Q: The most distinctive residue of this site is an aspartate at the edge of a strand, with a glutamate close by on a helix. The target is holo-[acyl-carrier-protein] synthase, and the binder is a nanobody, numbered sequentially along the chain shown.

Target: MKVIGIGIDVVEVDRIKSSVEEFSERFLNRVFTKSEQEYCHKQKMPELHLAARFAAKEAVAKAFGTGIGTELGWLDMEILRKESGEPEVQLRGDAKEYARQRRVKQIMVSLTHAKQYAAANAVILGT

Starting binder: QVQLVESGGGLVQAGGSLRLSCAASRRVSSLYSMAWFRQAPGKEREFVAKIVLSGNRTTYGDSVKGRFTISRDNAEYLVYLQMDSLKPEDTAVYYCAASDRDSLSNAEFIYKYWGQGTQVTVSS

Computed backbone of the complex, before any changes:
Amino acid sequence: MKVIGIGIDVVEVDRIKSSVEEFSERFLNRVFTKSEQEYCHKQKMPELHLAARFAAKEAVAKAFGTGIGTELGWLDMEILRKESGEPEVQLRGDAKEYARQRRVKQIMVSLTHAKQYAAANAVILGT
Amino acid sequence: QVQLVESGGGLVQAGGSLRLSCAASRRVSSLYSMAWFRQAPGKEREFVAKIVLSGNRTTYGDSVKGRFTISRDNAEYLVYLQMDSLKPEDTAVYYCAASDRDSLSNAEFIYKYWGQGTQVTVSS
């Protein structure tokens, strides 16, 4: 098992808040799955959780070394929580096949936020 | 705190060429990327072209690939969109946009700074 790639991203929470205000459902539905939106909406400060997931998806794309688009779309990545509370990335659709072709075995992510920023990193492991 | 001003729009016949310019209020090298978007009446804003300023890497929307070229001036305040082989479906308001963050996406919501737009009309 070896590291195929690593990615990191940091985003201003206010950027995410402004995107929701300016683009509304266009932004939310293009970036987040319905499950992600439902989870974040239930939280005390939804914008923090949205920002963290935004950063996580950017970090995963950077770890793959590809753009967010055809092979790895915003909605092809879903940030879930394990029973332990740890974040997990689930790939869907074409991204799942793309990861198999790249011999990816595991994608690890970590997320954090403070008042003004959310950040995430991703490590891709494979053979 | 970056102001962007587009120019060079106008009326042109199909098959013709037009060059748009975007002037930034400060050096474009202090930004991460600059892009062109367009919006036809009743449609959503569409990505046209992007240049990542470190190394001048370019990306194009499928509908303009091979016909449009994004570039920047060596004076570091101007970005251009050269539009060749224009078609009536290229008729739109063209917007210059800029981002100060590292992102691999071409989506409009990653761009923080926007110009007012310049009209391009391609007649048959």

Which residues meet there?

A: The aspartate is the target's D9, and the glutamate is E58. In the model, the binder's R101 forms salt bridges with both, and its side chain also hydrogen-bonds to the backbone of V10. R101 belongs to CDR3, the loop that makes the whole listed interface. Further along the loop, F109 sits among the target's F23, F27, V31, F54 and W74. Poses and effects alike are worked out by computer from how the interfaces score, not by experiment.

Q: Take the mutations D100T/R101F. D100 lies near the target's R15 with little contact, while R101 holds D9 and E58, touches V11 and R15, and has its positive charge close to that of R15. What happens?

A: The mutant is predicted to bind worse, so the parent sequence stays. The model gives no trustworthy placement for either new side chain. A likely reason is that phenylalanine has no charge or polar group to offer the two acids.

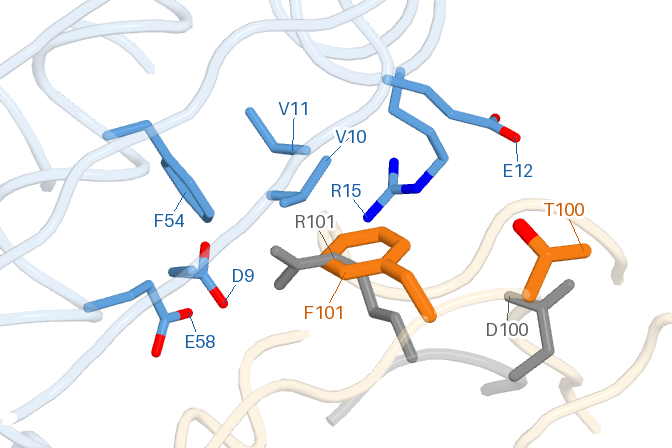
Close-up of D100T/R101F, with the old side chains gray, the new ones orange and target residues including D9, E58 and R15 blue. Each close-up shows one of several predicted models, with close polar atoms joined by dashes; only those that persist from model to model count as bonds in the text.

Q: At the other end of the loop, what about A107K/E108Y? A107 has only slight contact with the target's R30. E108 touches F23 and forms a salt bridge with R26.

A: These mutations are predicted to be harmful, and the parent sequence is unchanged. Again the new residues can't be placed with confidence. The pair swaps an acid for a neutral residue and adds a positive charge near R26 and R30, which probably repel it.

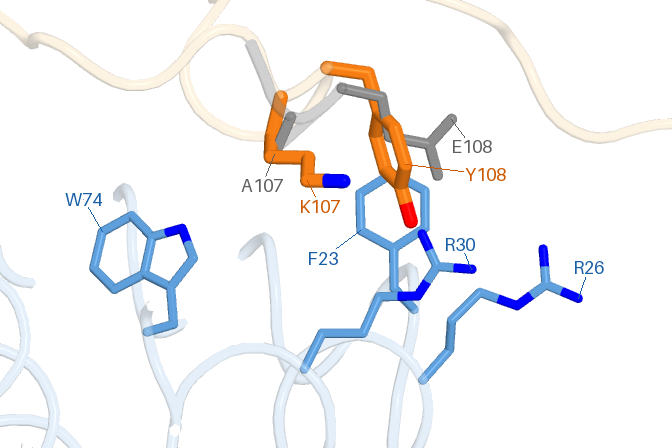
Close-up of A107K/E108Y beside the target's F23, R26, R30 and W74.

Q: Now R101L/L104E. R101 has the contacts already described, and L104 lies against the target's A61, K62 and G67. Does the mutant gain or lose?

A: Neither, noticeably: predicted binding is about the same, and the parent sequence is kept. L101 touches only R15. E104 still lies along A61, K62 and G67, now reaches I68, and gains backbone hydrogen bonds to E58 and I68. Elsewhere, F109 gains a backbone hydrogen bond to R15 but loses touch with F54, and E108 loses F23. Perhaps the gains offset the lost salt bridges.

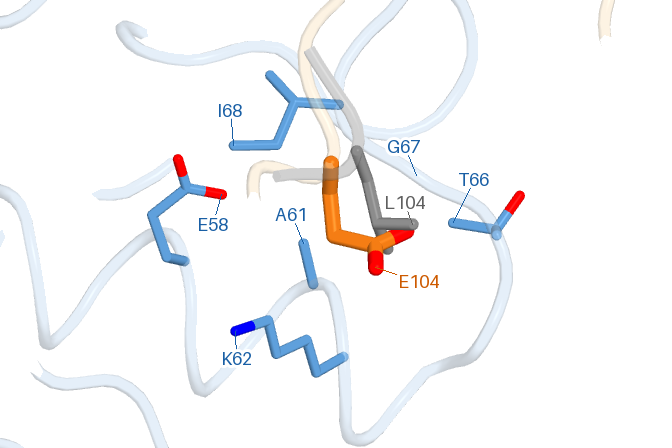
Close-up of L104E near the target's E58, A61, K62, G67 and I68.

Q: What of F109M/I110Q? F109 fills the greasy patch of F23, F27, V31, F54 and W74, while I110 makes a backbone hydrogen bond to R15.

A: The mutant is predicted to bind more weakly, and the parent sequence stands. The model doesn't settle on a reliable pose for the new pair. Methionine is greasy but not aromatic, so it may suit those aromatic neighbours less well; the part played by I110Q can't be separated.

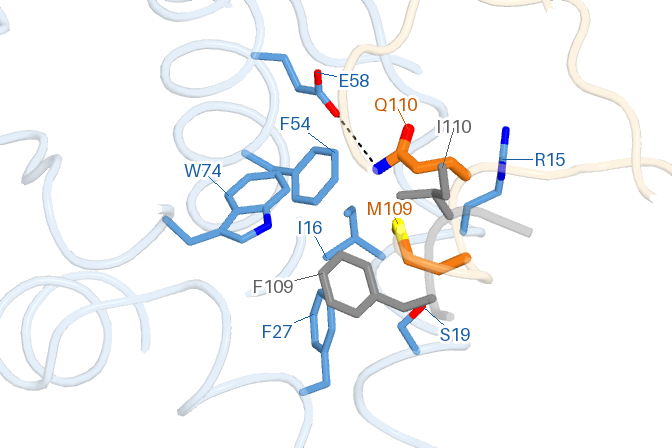
Close-up of F109M/I110Q near the target's R15, F27, F54 and W74.

Q: Consider D102N/L104A. D102 forms a salt bridge with K62 and also a backbone hydrogen bond to it. L104 rests on A61, K62 and G67.

A: Predicted binding is far stronger, and this mutant becomes the parent sequence. N102 loses the salt bridge but keeps the backbone hydrogen bond. A104 touches G67 and I68 and makes backbone hydrogen bonds to E58 and I68, while S105 now reaches I68 too. The smaller alanine may let the loop settle closer, though the two mutations were never tested apart.

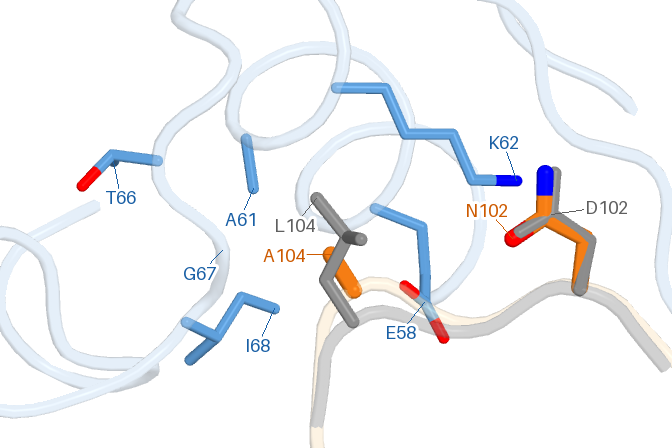
Close-up of D102N/L104A near the target's E58, K62, G67 and I68.

Q: From there, A104I/S105Q puts larger side chains at neighbouring positions. A104 has the contacts just given, and S105 touches I68 and W74. Can the site take them?

A: It seems not: the mutant is predicted to bind far worse, and the parent sequence remains. No dependable pose emerges for either residue. Added bulk where the loop runs close to the target is the likely problem, though which mutation matters more is unknown.

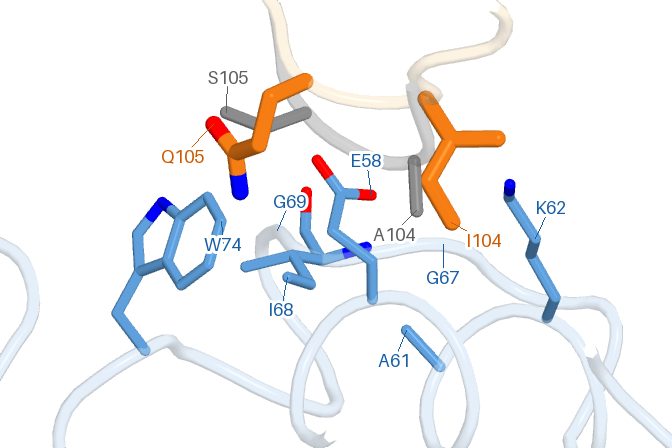
Close-up of A104I/S105Q near the target's E58, G67, I68 and W74.

Q: How does R101M/S103N fare? R101 still bridges D9 and E58, and S103 hydrogen-bonds to E58.

A: It is predicted to be very harmful, so the parent sequence is retained. The modelled position of the new residues is too uncertain to read contacts from. Methionine can offer the acids neither a charge nor a hydrogen bond, which probably contributes; the share due to S103N is unclear.

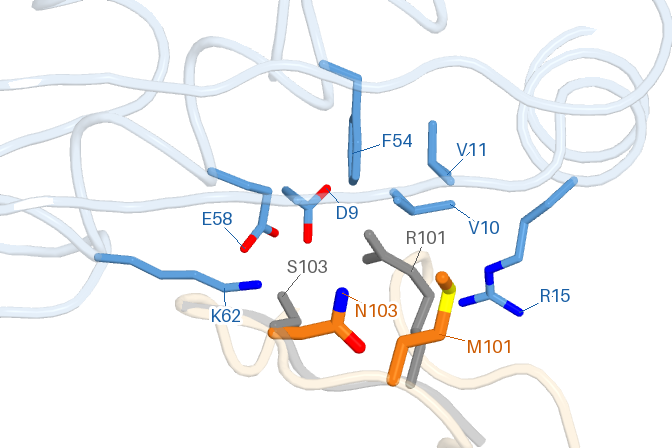
Close-up of R101M/S103N near the target's D9, V10, R15 and E58.

Q: And R101Y/E108D? The arginine's contacts are as before. E108 now touches F23 without its earlier salt bridge.

A: Predicted binding is stronger, and the mutant becomes the parent sequence. Y101 hydrogen-bonds to D9 and E58 and also touches V11, R15 and F54. D108 forms a salt bridge with R30, and S105 gains a hydrogen bond to W74. Tyrosine plausibly works here because it is both polar and aromatic, but the gain belongs to the pair.

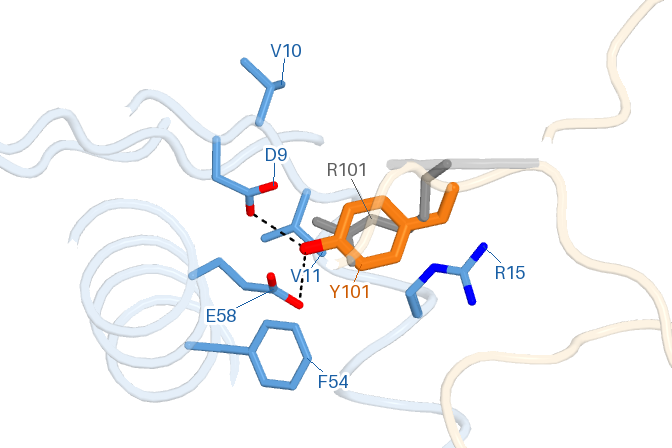
Close-up of R101Y near the target's D9, V11, R15, F54 and E58.

Q: What does D100N/Y101L do? In this parent sequence D100 forms a salt bridge with R15, and Y101 holds D9 and E58.

A: The mutant is predicted to bind far more weakly, and the parent sequence is kept. N100 has only slight contact with E12 and R15, and L101 touches R15 alone. F109 gains a backbone hydrogen bond to R15, which evidently doesn't compensate. The likely cost is the loss of polar and charged partners for D9, E58 and R15.

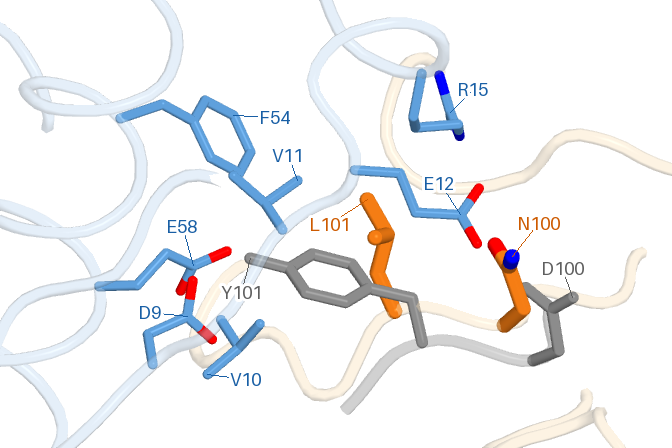
Close-up of D100N/Y101L near the target's D9, E12, R15 and E58.

Q: Y101F/S103D keeps the ring at 101 but removes its hydroxyl. Y101 and S103 both hydrogen-bond to E58. Is the ring enough?

A: Not in this combination: predicted binding is far weaker, and the parent sequence stays. The model can't place the new residues reliably. D103 brings a negative charge towards E58, which may repel it, and F101 can't replace the lost hydrogen bonds. The pair doesn't show which matters more.

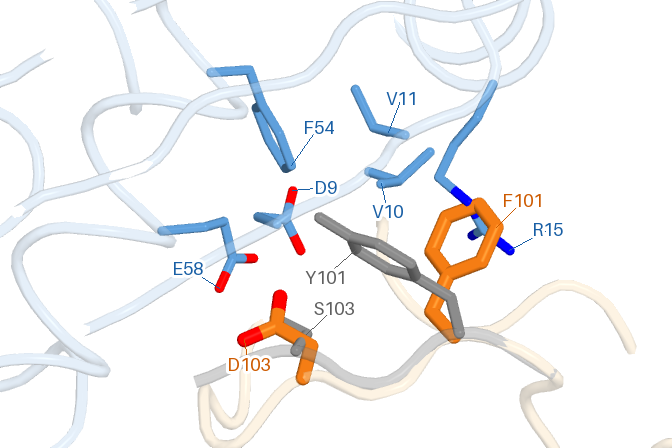
Close-up of Y101F/S103D, laid onto the earlier design's pose, near the target's D9, V11, R15 and E58.

Q: Next is Y101G/I110D. Y101 has its usual contacts, and I110 makes a backbone hydrogen bond to R15.

A: This is predicted to be strongly harmful, and the parent sequence is unchanged. No firm pose is available. Glycine has no side chain with which to meet D9 and E58, a probable cause, while the effect of I110D remains mixed in with it.

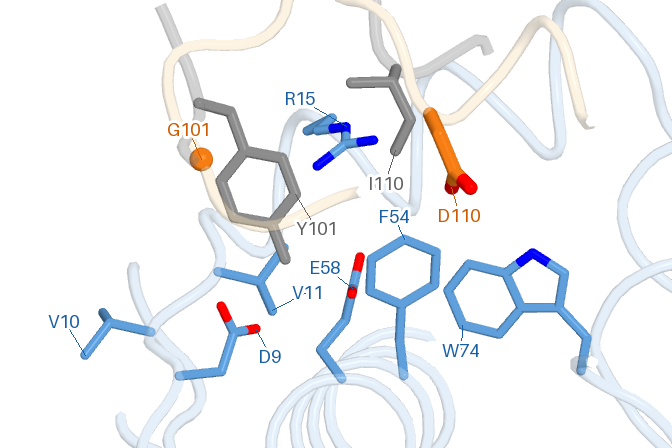
Close-up of Y101G/I110D near the target's D9, R15, F54 and E58.

Q: Could a large aromatic residue work at 104? A104Y/I110L replaces the alanine beside G67 and I68 and the isoleucine whose backbone bonds to R15.

A: The mutant is predicted to bind much worse, so the parent sequence holds. Y104 keeps the backbone hydrogen bonds to E58 and I68 and spreads over A61, K62, G65, T66 and G67. L110 keeps its backbone bond and touches F54. Yet Y101 loses its hydrogen bond to E58, perhaps because the bulk at 104 disturbs the loop.

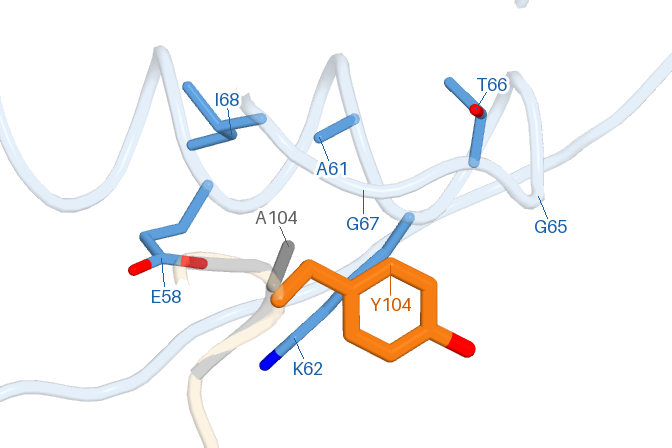
Close-up of A104Y near the target's E58, K62, G65, G67 and I68.

Q: What about Y101K/A107D? Y101 bonds to D9 and E58, and A107 has little contact with R30.

A: It is predicted to be helpful, and it becomes the parent sequence. K101 forms a salt bridge with D9, hydrogen-bonds through its side chain to the backbone of V10, and touches V11 and R15, despite lying near the like-charged K62. D107 forms a salt bridge with R30 and a hydrogen bond to W74. In exchange, S105 loses W74 and D108 loses R30. Opposite charges at both positions probably help, but the pair isn't separated.

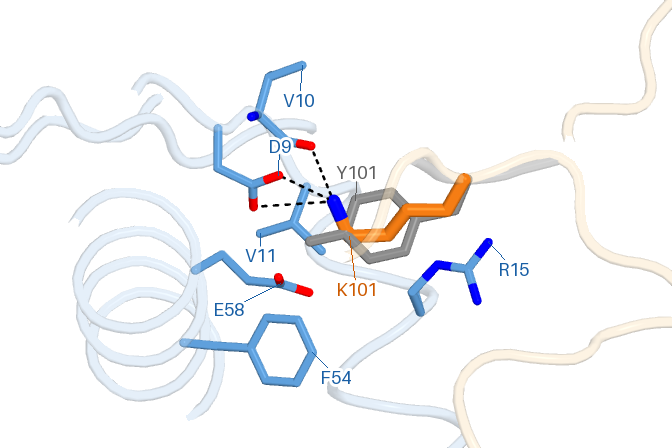
Close-up of Y101K near the target's D9, V10, V11, R15 and E58.

Q: K101R/D108E keeps the charge at each position and lengthens the side chain at 108. K101 holds D9 and V10, and D108 now forms a salt bridge with R26. Does the change matter?

A: Yes: the mutant is predicted to bind worse, and the parent sequence remains. R101 keeps those bonds and adds a salt bridge with E58, while E108 keeps R26 and adds contact with F23. These contacts alone don't explain the loss, though R101 does sit close to the like-charged R15.

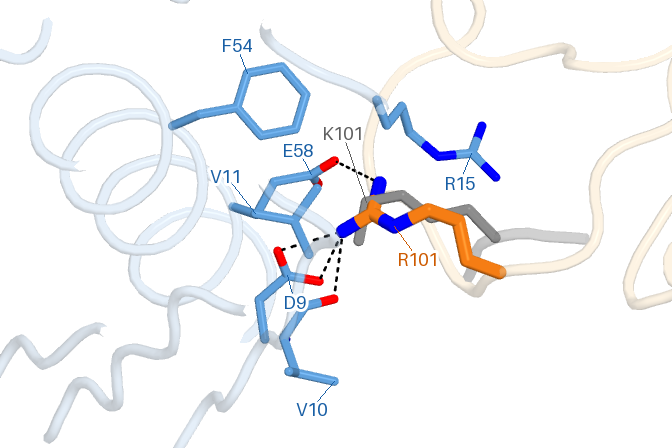
Close-up of K101R near the target's D9, V10, R15 and E58.

Q: And S99N/S103G? S99 has only slight contact with R15, while S103 hydrogen-bonds to E58.

A: Predicted binding is far weaker, and the parent sequence is kept. N99 changes little at R15, but G103 merely brushes E58. K101 gains V10 and loses R15, N102 touches K62, and D108 touches F23. Losing the serine's hydrogen bond is a reasonable explanation, though S99N came with it.

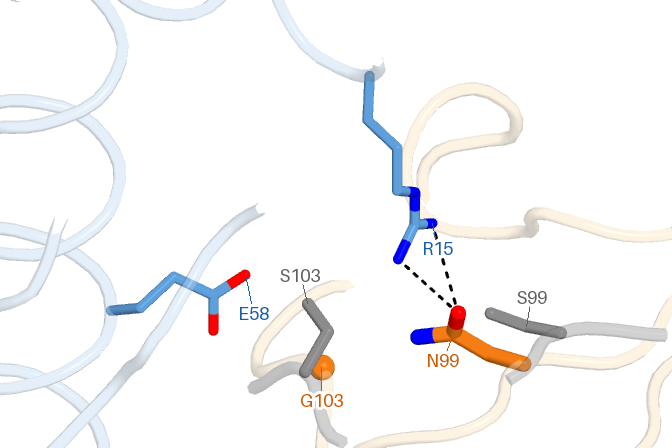
Close-up of S99N/S103G near the target's R15 and E58.

Q: Which design stands as the best overall?

A: The one carrying R101K/D102N/L104A/A107D/E108D, predicted to bind far more tightly than the start.

Final binder: QVQLVESGGGLVQAGGSLRLSCAASRRVSSLYSMAWFRQAPGKEREFVAKIVLSGNRTTYGDSVKGRFTISRDNAEYLVYLQMDSLKPEDTAVYYCAASDKNSASNDDFIYKYWGQGTQVTVSS

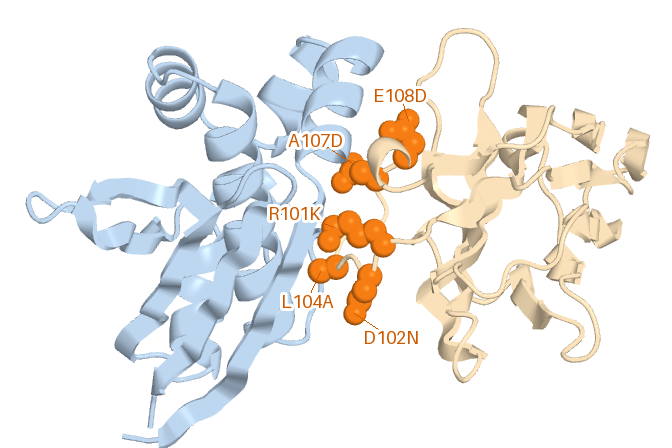
The whole final complex, with the target pale blue, the binder pale orange and the side chains that differ from the start as orange spheres.

Q: What, then, does this target want from a binder?

A: The predictions favor a CDR3 that answers each patch in kind. At 101, D9 wants a polar partner: lysine sits in the best design and tyrosine also did well, whereas phenylalanine, methionine and glycine came with losses, and leucine with a tie or a loss. At 103, serine suits E58; asparagine, aspartate and glycine all came with large losses. At 104, beside G67 and I68, small alanine is favored over isoleucine or tyrosine. Acids at 100, 107 and 108 suit R15, R30 and R26, with aspartate the choice at 108, while lysine at 107 is best avoided. F109 fits the aromatic patch, and I110 is best left alone, though its contacts don't say why. Since the mutations came in pairs, these are preferences to test singly, not settled rules.